Designing a minibinder against bacterial Cas2

A binder for this site on Cas2, a bacterial CRISPR-associated endoribonuclease, has to cover nonpolar side chains while accommodating the charged and polar groups among them. Burying the first kind is generally favorable, but taking water from the second costs energy unless a suitable partner replaces it. All structures and binding effects described here come from computational prediction, not from experiment.

Target sequence: MWIIVLFDLPTKTKIERKRYTLFRKRLMKGGFSMMQYSVYMRHCASDENARVHVHRVKNNLPPDGEVRIIKITDKQFARIEVFYGKKQKPTEKPPAQMELF

Starting binder sequence: GDDDEDDEIIFQIKLMILETLARFLRRRRAAAADDDDDDDDDEEDEEFERENEETLEFMREMLSSMSPDERRYVLRRLLRQ

Here is the predicted structure of the unmutated complex.
Amino acid sequence: MWIIVLFDLPTKTKIERKRYTLFRKRLMKGGFSMMQYSVYMRHCASDENARVHVHRVKNNLPPDGEVRIIKITDKQFARIEVFYGKKQKPTEKPPAQMELF
Amino acid sequence: GDDDEDDEIIFQIKLMILETLARFLRRRRAAAADDDDDDDDDEEDEEFERENEETLEFMREMLSSMSPDERRYVLRRLLRQ
Repeated sequence: MWIIVLFDLPTKTKIERKRYTLFRKRLMKGGFSMMQYSVYMRHCASDENARVHVHRVKNNLPPDGEVRIIKITDKQFARIEVFYGKKQKPTEKPPAQMELF
Repeated sequence: GDDDEDDEIIFQIKLMILETLARFLRRRRAAAADDDDDDDDDEEDEEFERENEETLEFMREMLSSMSPDERRYVLRRLLRQ
């Protein structure tokens, strides 16, 4: 089972940017990994384990902005996995070499 | 059947991700437009643009996994925000 946290937090002021950074750090400390900017994910072994982590996120919400928390199955997550894996792709090396063809 | 419900759920998850990323890009554009005191920060402009490109590329890949009808619906939703 997977938890996805999607958030839209204000970042205009210095204090808002600090709260944004603290929220991201709390997620990572709780075992969440970045899928994209403002989209974080964590695998959980059971629904009960997932409920614990959802509860922790809900208890540490920033004061302003929007946070969405969804739980999905491993099968559902696998159907979207292609998108988050692309972040590790090495940049530009193969295209530069392939240009000679 | 059960697979049909899963298809709709997967589509709604992808839509939610795309809406979140669209809002992320809008916040970055609004921050850049609301600058009235600072000058000369060229290095941040390059990183800023690179991050925008990464976000757009991810969104394009997710959209490419959708049917033409799904893509039209999603793009209409994103533009209305």

The starting binder meets Cas2 with two helices joined by an acidic loop. The first lies across target strand residues such as L6, V39 and I70 and helical residues such as Q76 and I80, while the second approaches target M35, Q36, Y37 and F83. All substitutions are in the binder. Each mutant is built from, and compared with, the current lead, which at first is the starting design.

The first mutant combines D7E and E61R. Binder D7 forms a salt bridge with Cas2 R79, while E61 rests against target F83 and pairs with target K86. Predicted binding is essentially unchanged, and neither substitution is kept. E7 preserves the bridge to R79, whereas R61 loses K86 and only grazes F83. The K86 pairing may be worth little, as is common for exposed salt bridges.

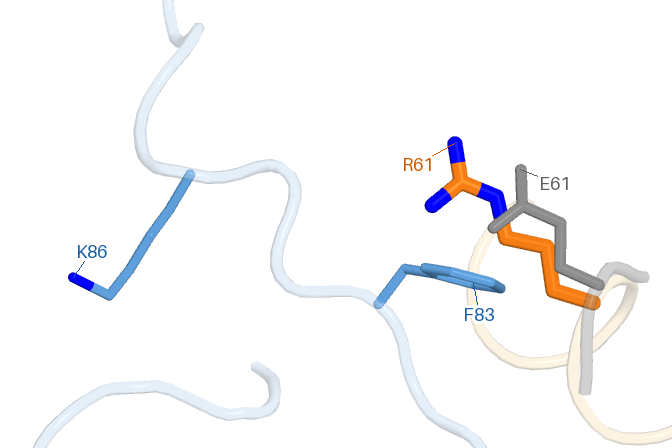
E61R beside Cas2 F83 and K86, with the old side chain in gray, the new one in orange and target residues in blue. Each close-up shows one of several predicted models, with close polar atoms joined by dashes; some don't hold up in repeat predictions, and the text doesn't count them.

I13T alters a first-helix isoleucine that lies against target I70, I72 and I80. The substitution is predicted to be beneficial, and this mutant becomes the current lead. Threonine keeps I70 and I80 but lets go of I72. Binder D6 and I9 now reach target Q76, while binder M16 leaves target L6 and R68. The smaller, still branched side chain may let the helix settle differently.

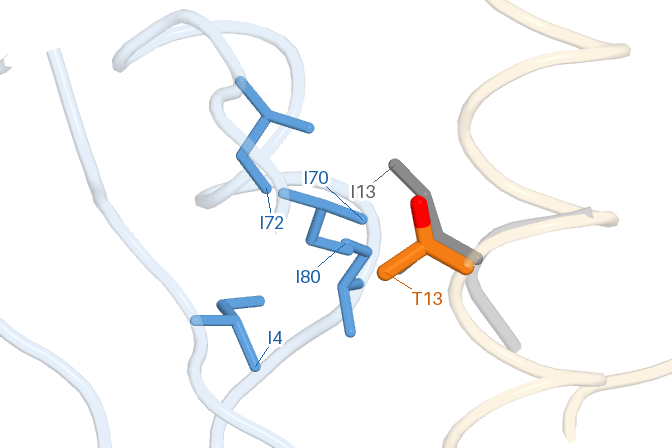
I13T among Cas2 I4, I70, I72 and I80.

Next, I9M is paired with R27L. Binder I9 touches target Q76. R27 forms a salt bridge with target D8, hydrogen-bonds to the backbone of target L9 and lies along L9 and P10. Predicted binding is greatly reduced, so the pair is dropped. M9 still meets Q76, but L27 hardly reaches D8 or L9, and the binder shifts. Losing arginine's polar contacts is the likelier cause, although the two substitutions are not separated.

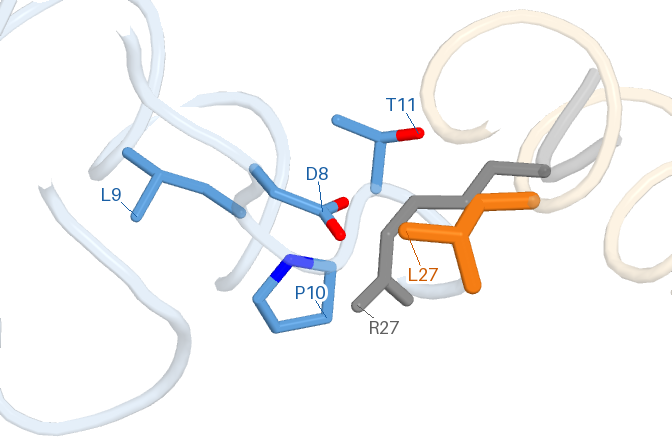
R27L near Cas2 D8, L9, P10 and T11.

Another mutant carries I17L and E61R. Binder I17 sits against the hydrophobic target residues L6, M35 and V39, and E61 now only brushes target F83. Together they are predicted to be harmful and are not kept. L17 retains L6 and V39 but loses M35, and R61 makes only a glancing contact with target G85. Since E61R appeared in a neutral mutant earlier, suspicion falls on leucine's different branching, without proof.

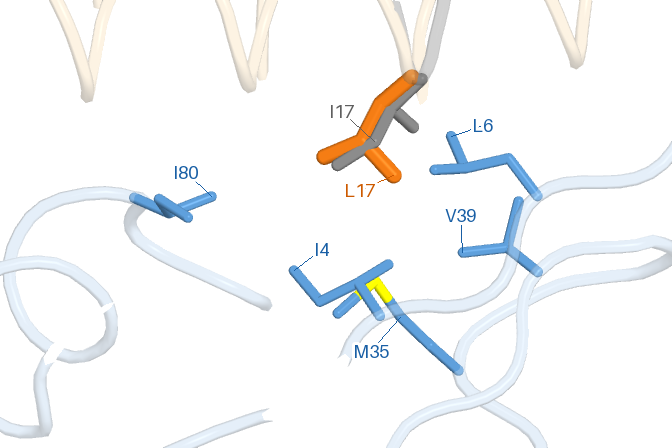
I17L among Cas2 I4, L6, M35, V39 and I80.

E19Q and R27D change two charged residues: binder E19 pairs with target R68, and R27 with target D8. This combination is predicted to be deleterious and is set aside. Q19 scarcely contacts R68, D27 puts a negative charge near D8, and the binder moves. Either the lost salt bridges or the new repulsion could be responsible.

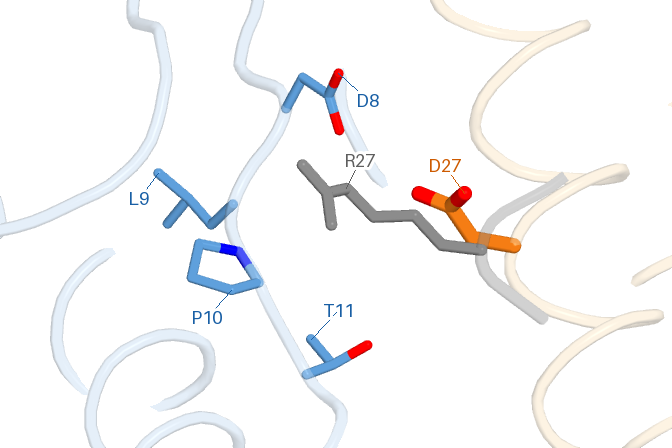
R27D near Cas2 D8, L9, P10 and T11.

M16A and T55R are made together. Binder M16 leans on target I70, and T55, in the second helix, is at the edge of contact with target Q36 and Y37. Predicted binding is improved, and both substitutions pass into the current lead. R55 hydrogen-bonds to target Y20 and S38 and lies against Y37, while A16 has little contact with anything. Binder D3 and D6 also gain salt bridges to target K75. Arginine's reach and hydrogen-bond donors offer a plausible explanation, but the smaller residue at 16 may contribute.

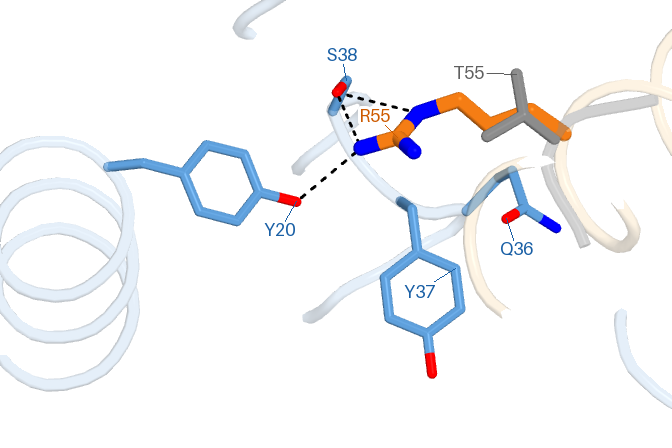
T55R near Cas2 Y20, Q36, Y37 and S38, with the old binder superimposed on the new pose.

A31D puts an acid in place of a binder alanine that touches target K12. It is predicted to be neutral and is not adopted. D31 contacts the lysine without forming a salt bridge, so the opposite charges seem to bring no extra benefit.

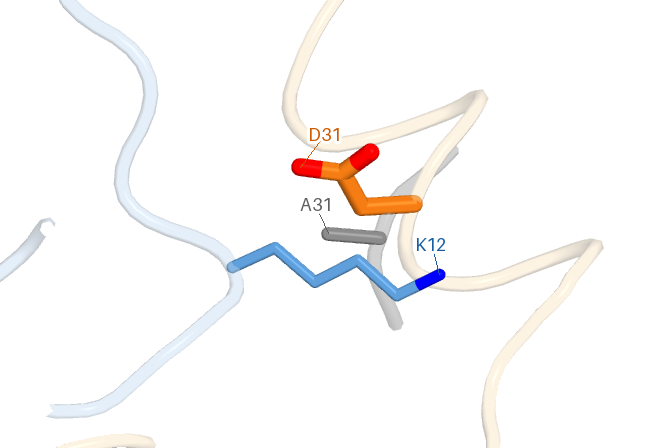
A31D beside Cas2 K12.

F58H replaces the second-helix phenylalanine that covers target M35 and Q36. The substitution is predicted to be strongly deleterious and is discarded. Histidine hydrogen-bonds to Q36 and touches target F83, but no longer meets M35. A new hydrogen bond is apparently a poor exchange for a larger, nonpolar ring against methionine.

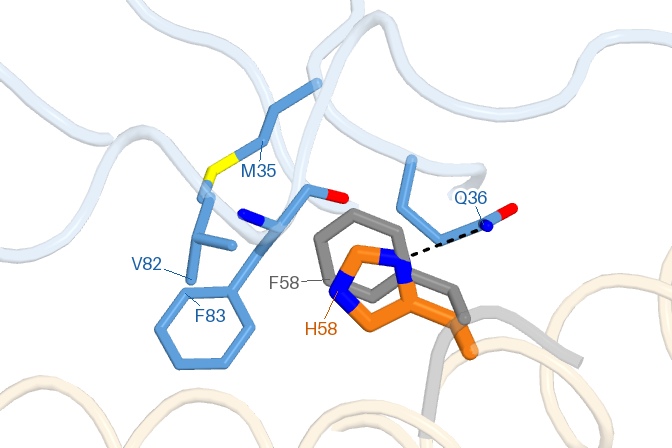
F58H near Cas2 M35, Q36, V82 and F83.

E51Q removes the charge from a binder glutamate that hydrogen-bonds to target Y20, pairs with target R24 and rests on target Y37. The change is predicted to be helpful, and the current lead takes it up. Q51 keeps only the Y37 contact, while binder F24 gains target T11. The contacts do not readily explain the gain, though a neutral amide may be cheaper to shield from water than a carboxylate.

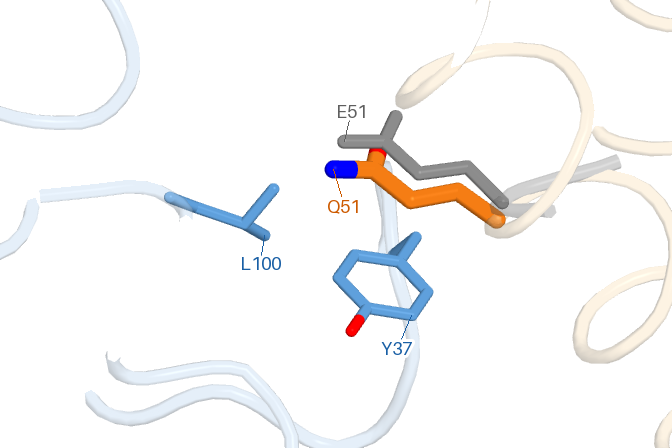
E51Q with Cas2 Y37 and L100, the old binder superimposed on the new pose.

R29G affects a first-helix arginine that has no persistent contact with Cas2. Predicted binding is reduced, and the arginine stays. Glycine makes no contact either, so the interface offers no explanation. Its flexibility may destabilize the helix that presents the neighboring side chains.

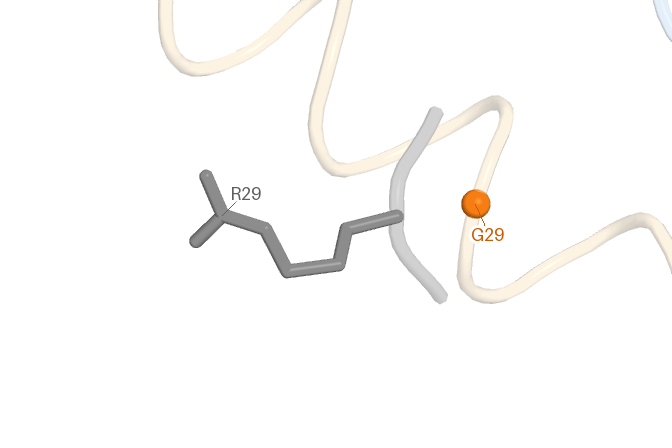
R29G, with no Cas2 residue close enough to be drawn.

In R28Q, the original arginine hydrogen-bonds to both the backbone and the side chain of target T11, despite lying near the like-charged target R17. The substitution is predicted to be harmful and is left out. Glutamine keeps the side-chain bond but loses the one to the backbone, which seems to matter more than relief from repulsion.

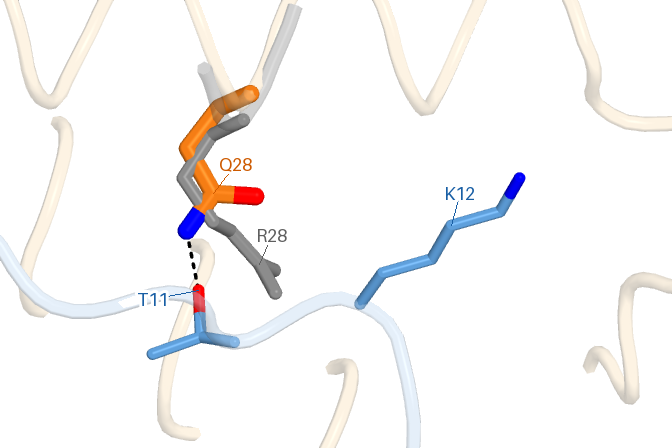
R28Q beside Cas2 T11 and K12.

F24I exchanges a binder ring that sits against target T11 and Y20 for a branched aliphatic group. Predicted binding is reduced, so F24 remains. Isoleucine contacts target D8 instead, and binder T20 and R27 lose their contacts with target F7 and L9, respectively. The ring probably spans a gap that isoleucine cannot fill.

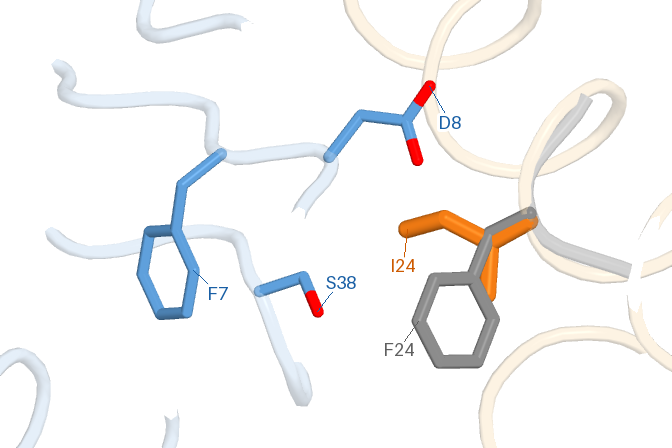
F24I near Cas2 F7, D8 and S38, with the old binder superimposed on the new pose.

R55M changes the binder arginine that bonds to target Y20 and S38 and lies along Y37. This mutant is predicted to be deleterious and is not carried forward. Methionine keeps the Y37 contact but cannot make those hydrogen bonds, and the binder shifts. With no other substitution present, this suggests that arginine's polar tip matters beyond the packing of its long stem.

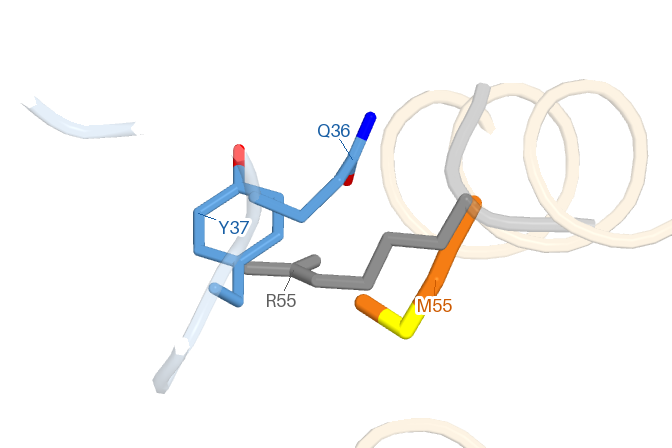
R55M near Cas2 Q36 and Y37, with the old binder superimposed on the new pose.

D7E and E61R now recur on the current lead, where binder D7 still pairs with target R79 but E61 has no lasting target contact. The pair is predicted to be harmless, though without enough benefit to be kept. E7 maintains the salt bridge and R61 just reaches target Q88. Either acid seems to serve at 7, and position 61 appears peripheral.

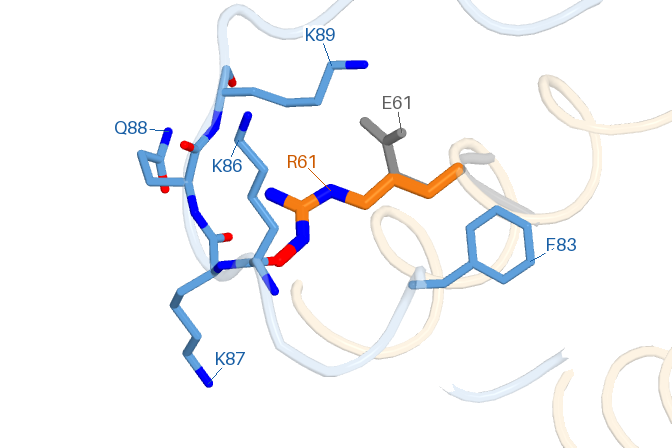
E61R near Cas2 F83, K86, K87, Q88 and K89, with the old binder superimposed on the new pose.

I10V is combined with R55T. Binder I10 lies against target Q76 and R79, and R55 engages target Y20, Y37 and S38. Predicted binding is sharply reduced, and the current lead stands. V10 keeps both partners, but T55 only skims target Q36 and Y37. The binder moves, and its R23 loses a salt bridge to target E66. The lost hydrogen bonds at 55 echo R55M, although valine could share the blame.

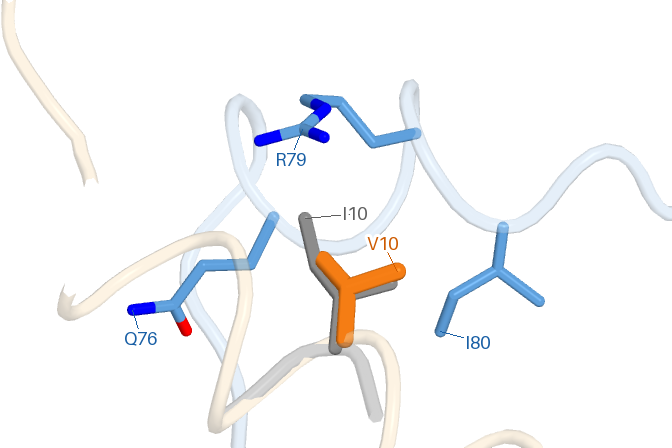
I10V beside Cas2 Q76, R79 and I80.

R27V, made alone, replaces the binder arginine that pairs with target D8 and runs along target L9 and P10. It is predicted to be very harmful and is rejected. Valine makes no stable contact, the binder shifts, and its I17, T20 and F24 each lose a partner. Together with the leucine and aspartate mutants, this suggests that a long, positive side chain here anchors the first helix.

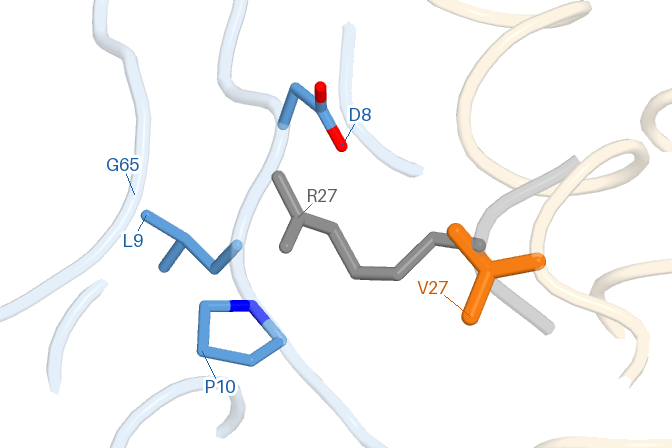
R27V near Cas2 D8, L9, P10 and G65.

D40E lengthens an acid in the binder's loop that only brushes target K14. Predicted binding is about the same, and D40 is retained. Glutamate finds no regular partner, as expected of a position that mostly faces solvent.

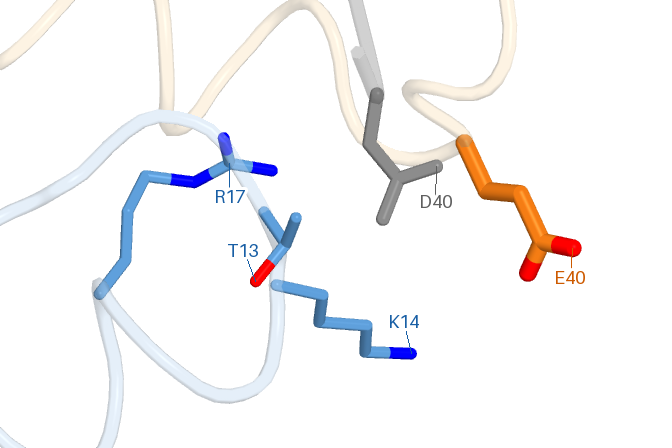
D40E near Cas2 T13, K14 and R17.

T13I restores isoleucine where the binder's threonine touches target I80. The reversal is predicted to be deleterious, so threonine stays. Isoleucine regains target I72, but binder D6 and I9 lose their packing against target Q76, and binder I17 loses target V39. This mirrors I13T and supports the idea that extra bulk here keeps other parts of the helix from seating.

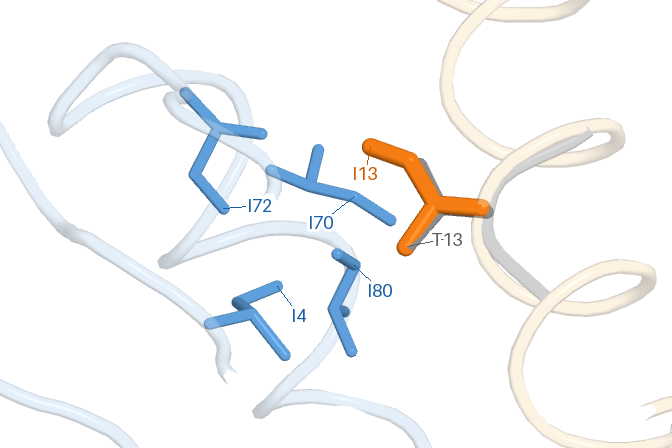
T13I among Cas2 I4, I70, I72 and I80, with the old binder superimposed on the new pose.

M62V shortens a second-helix methionine that by now has no consistent target contact. The substitution is predicted to be neutral and is not kept. Valine touches target V82 and binder I17 trades target V39 for F83, apparently with no net gain.

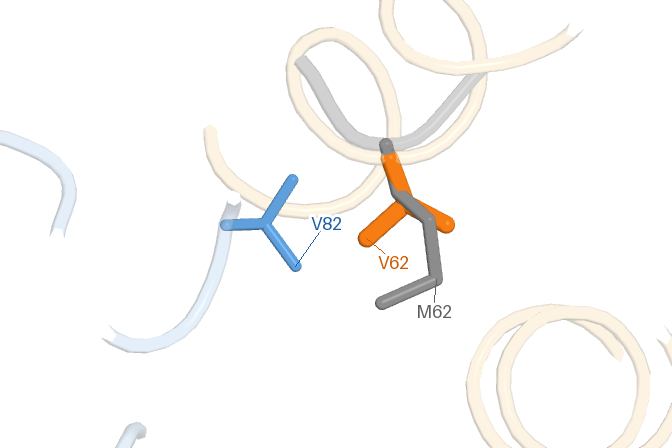
M62V beside Cas2 V82, with the old binder superimposed on the new pose.

The best design overall is the E51Q mutant, which differs from the start by I13T, M16A, E51Q and T55R. Its predicted binding is greatly improved over the starting design, and its interface is modelled with confidence.

Final binder sequence: GDDDEDDEIIFQTKLAILETLARFLRRRRAAAADDDDDDDDDEEDEEFERQNEERLEFMREMLSSMSPDERRYVLRRLLRQ

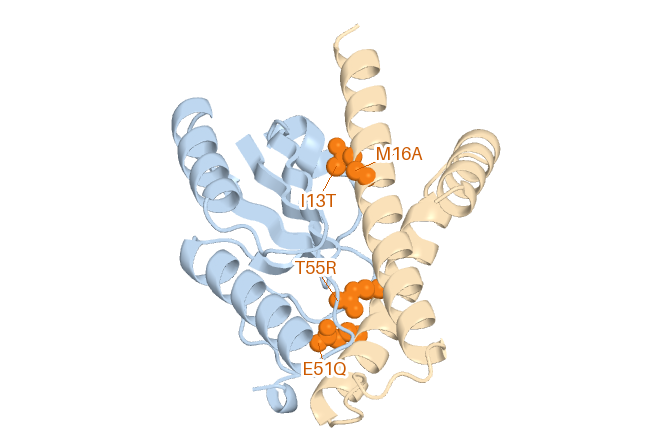
The final complex, with Cas2 in pale blue, the binder in pale orange and the side chains that differ from the start as orange spheres.

The predictions favor a binder with long, polar anchors and well-fitted nonpolar side chains. The clearest anchors are arginines: binder R27 against target D8, L9 and P10, R28 bonded to target T11, and R55 bonded to target Y20 and S38. Phenylalanine is favored at binder 58, over target M35 and Q36, and at 24, against target T11 and Y20. Threonine is preferred to isoleucine at 13, beside target I80, and glutamine to glutamate at 51, beside target Y37. Isoleucine at 17, over target L6 and V39, and alanine at 16 rest on weaker evidence, since neither position is varied alone.

Around these positions, the final model pairs binder acids with target K12, R17, R68, K75 and R79, though their individual worth is largely untested. Binder positions 7, 31, 40, 61 and 62 tolerate the substitutions tried. The predictions argue against short, nonpolar or acidic residues at 27, giving up the hydrogen bonds at 28 or 55, histidine at 58, isoleucine at 13 or 24, and glycine at 29 within the first helix.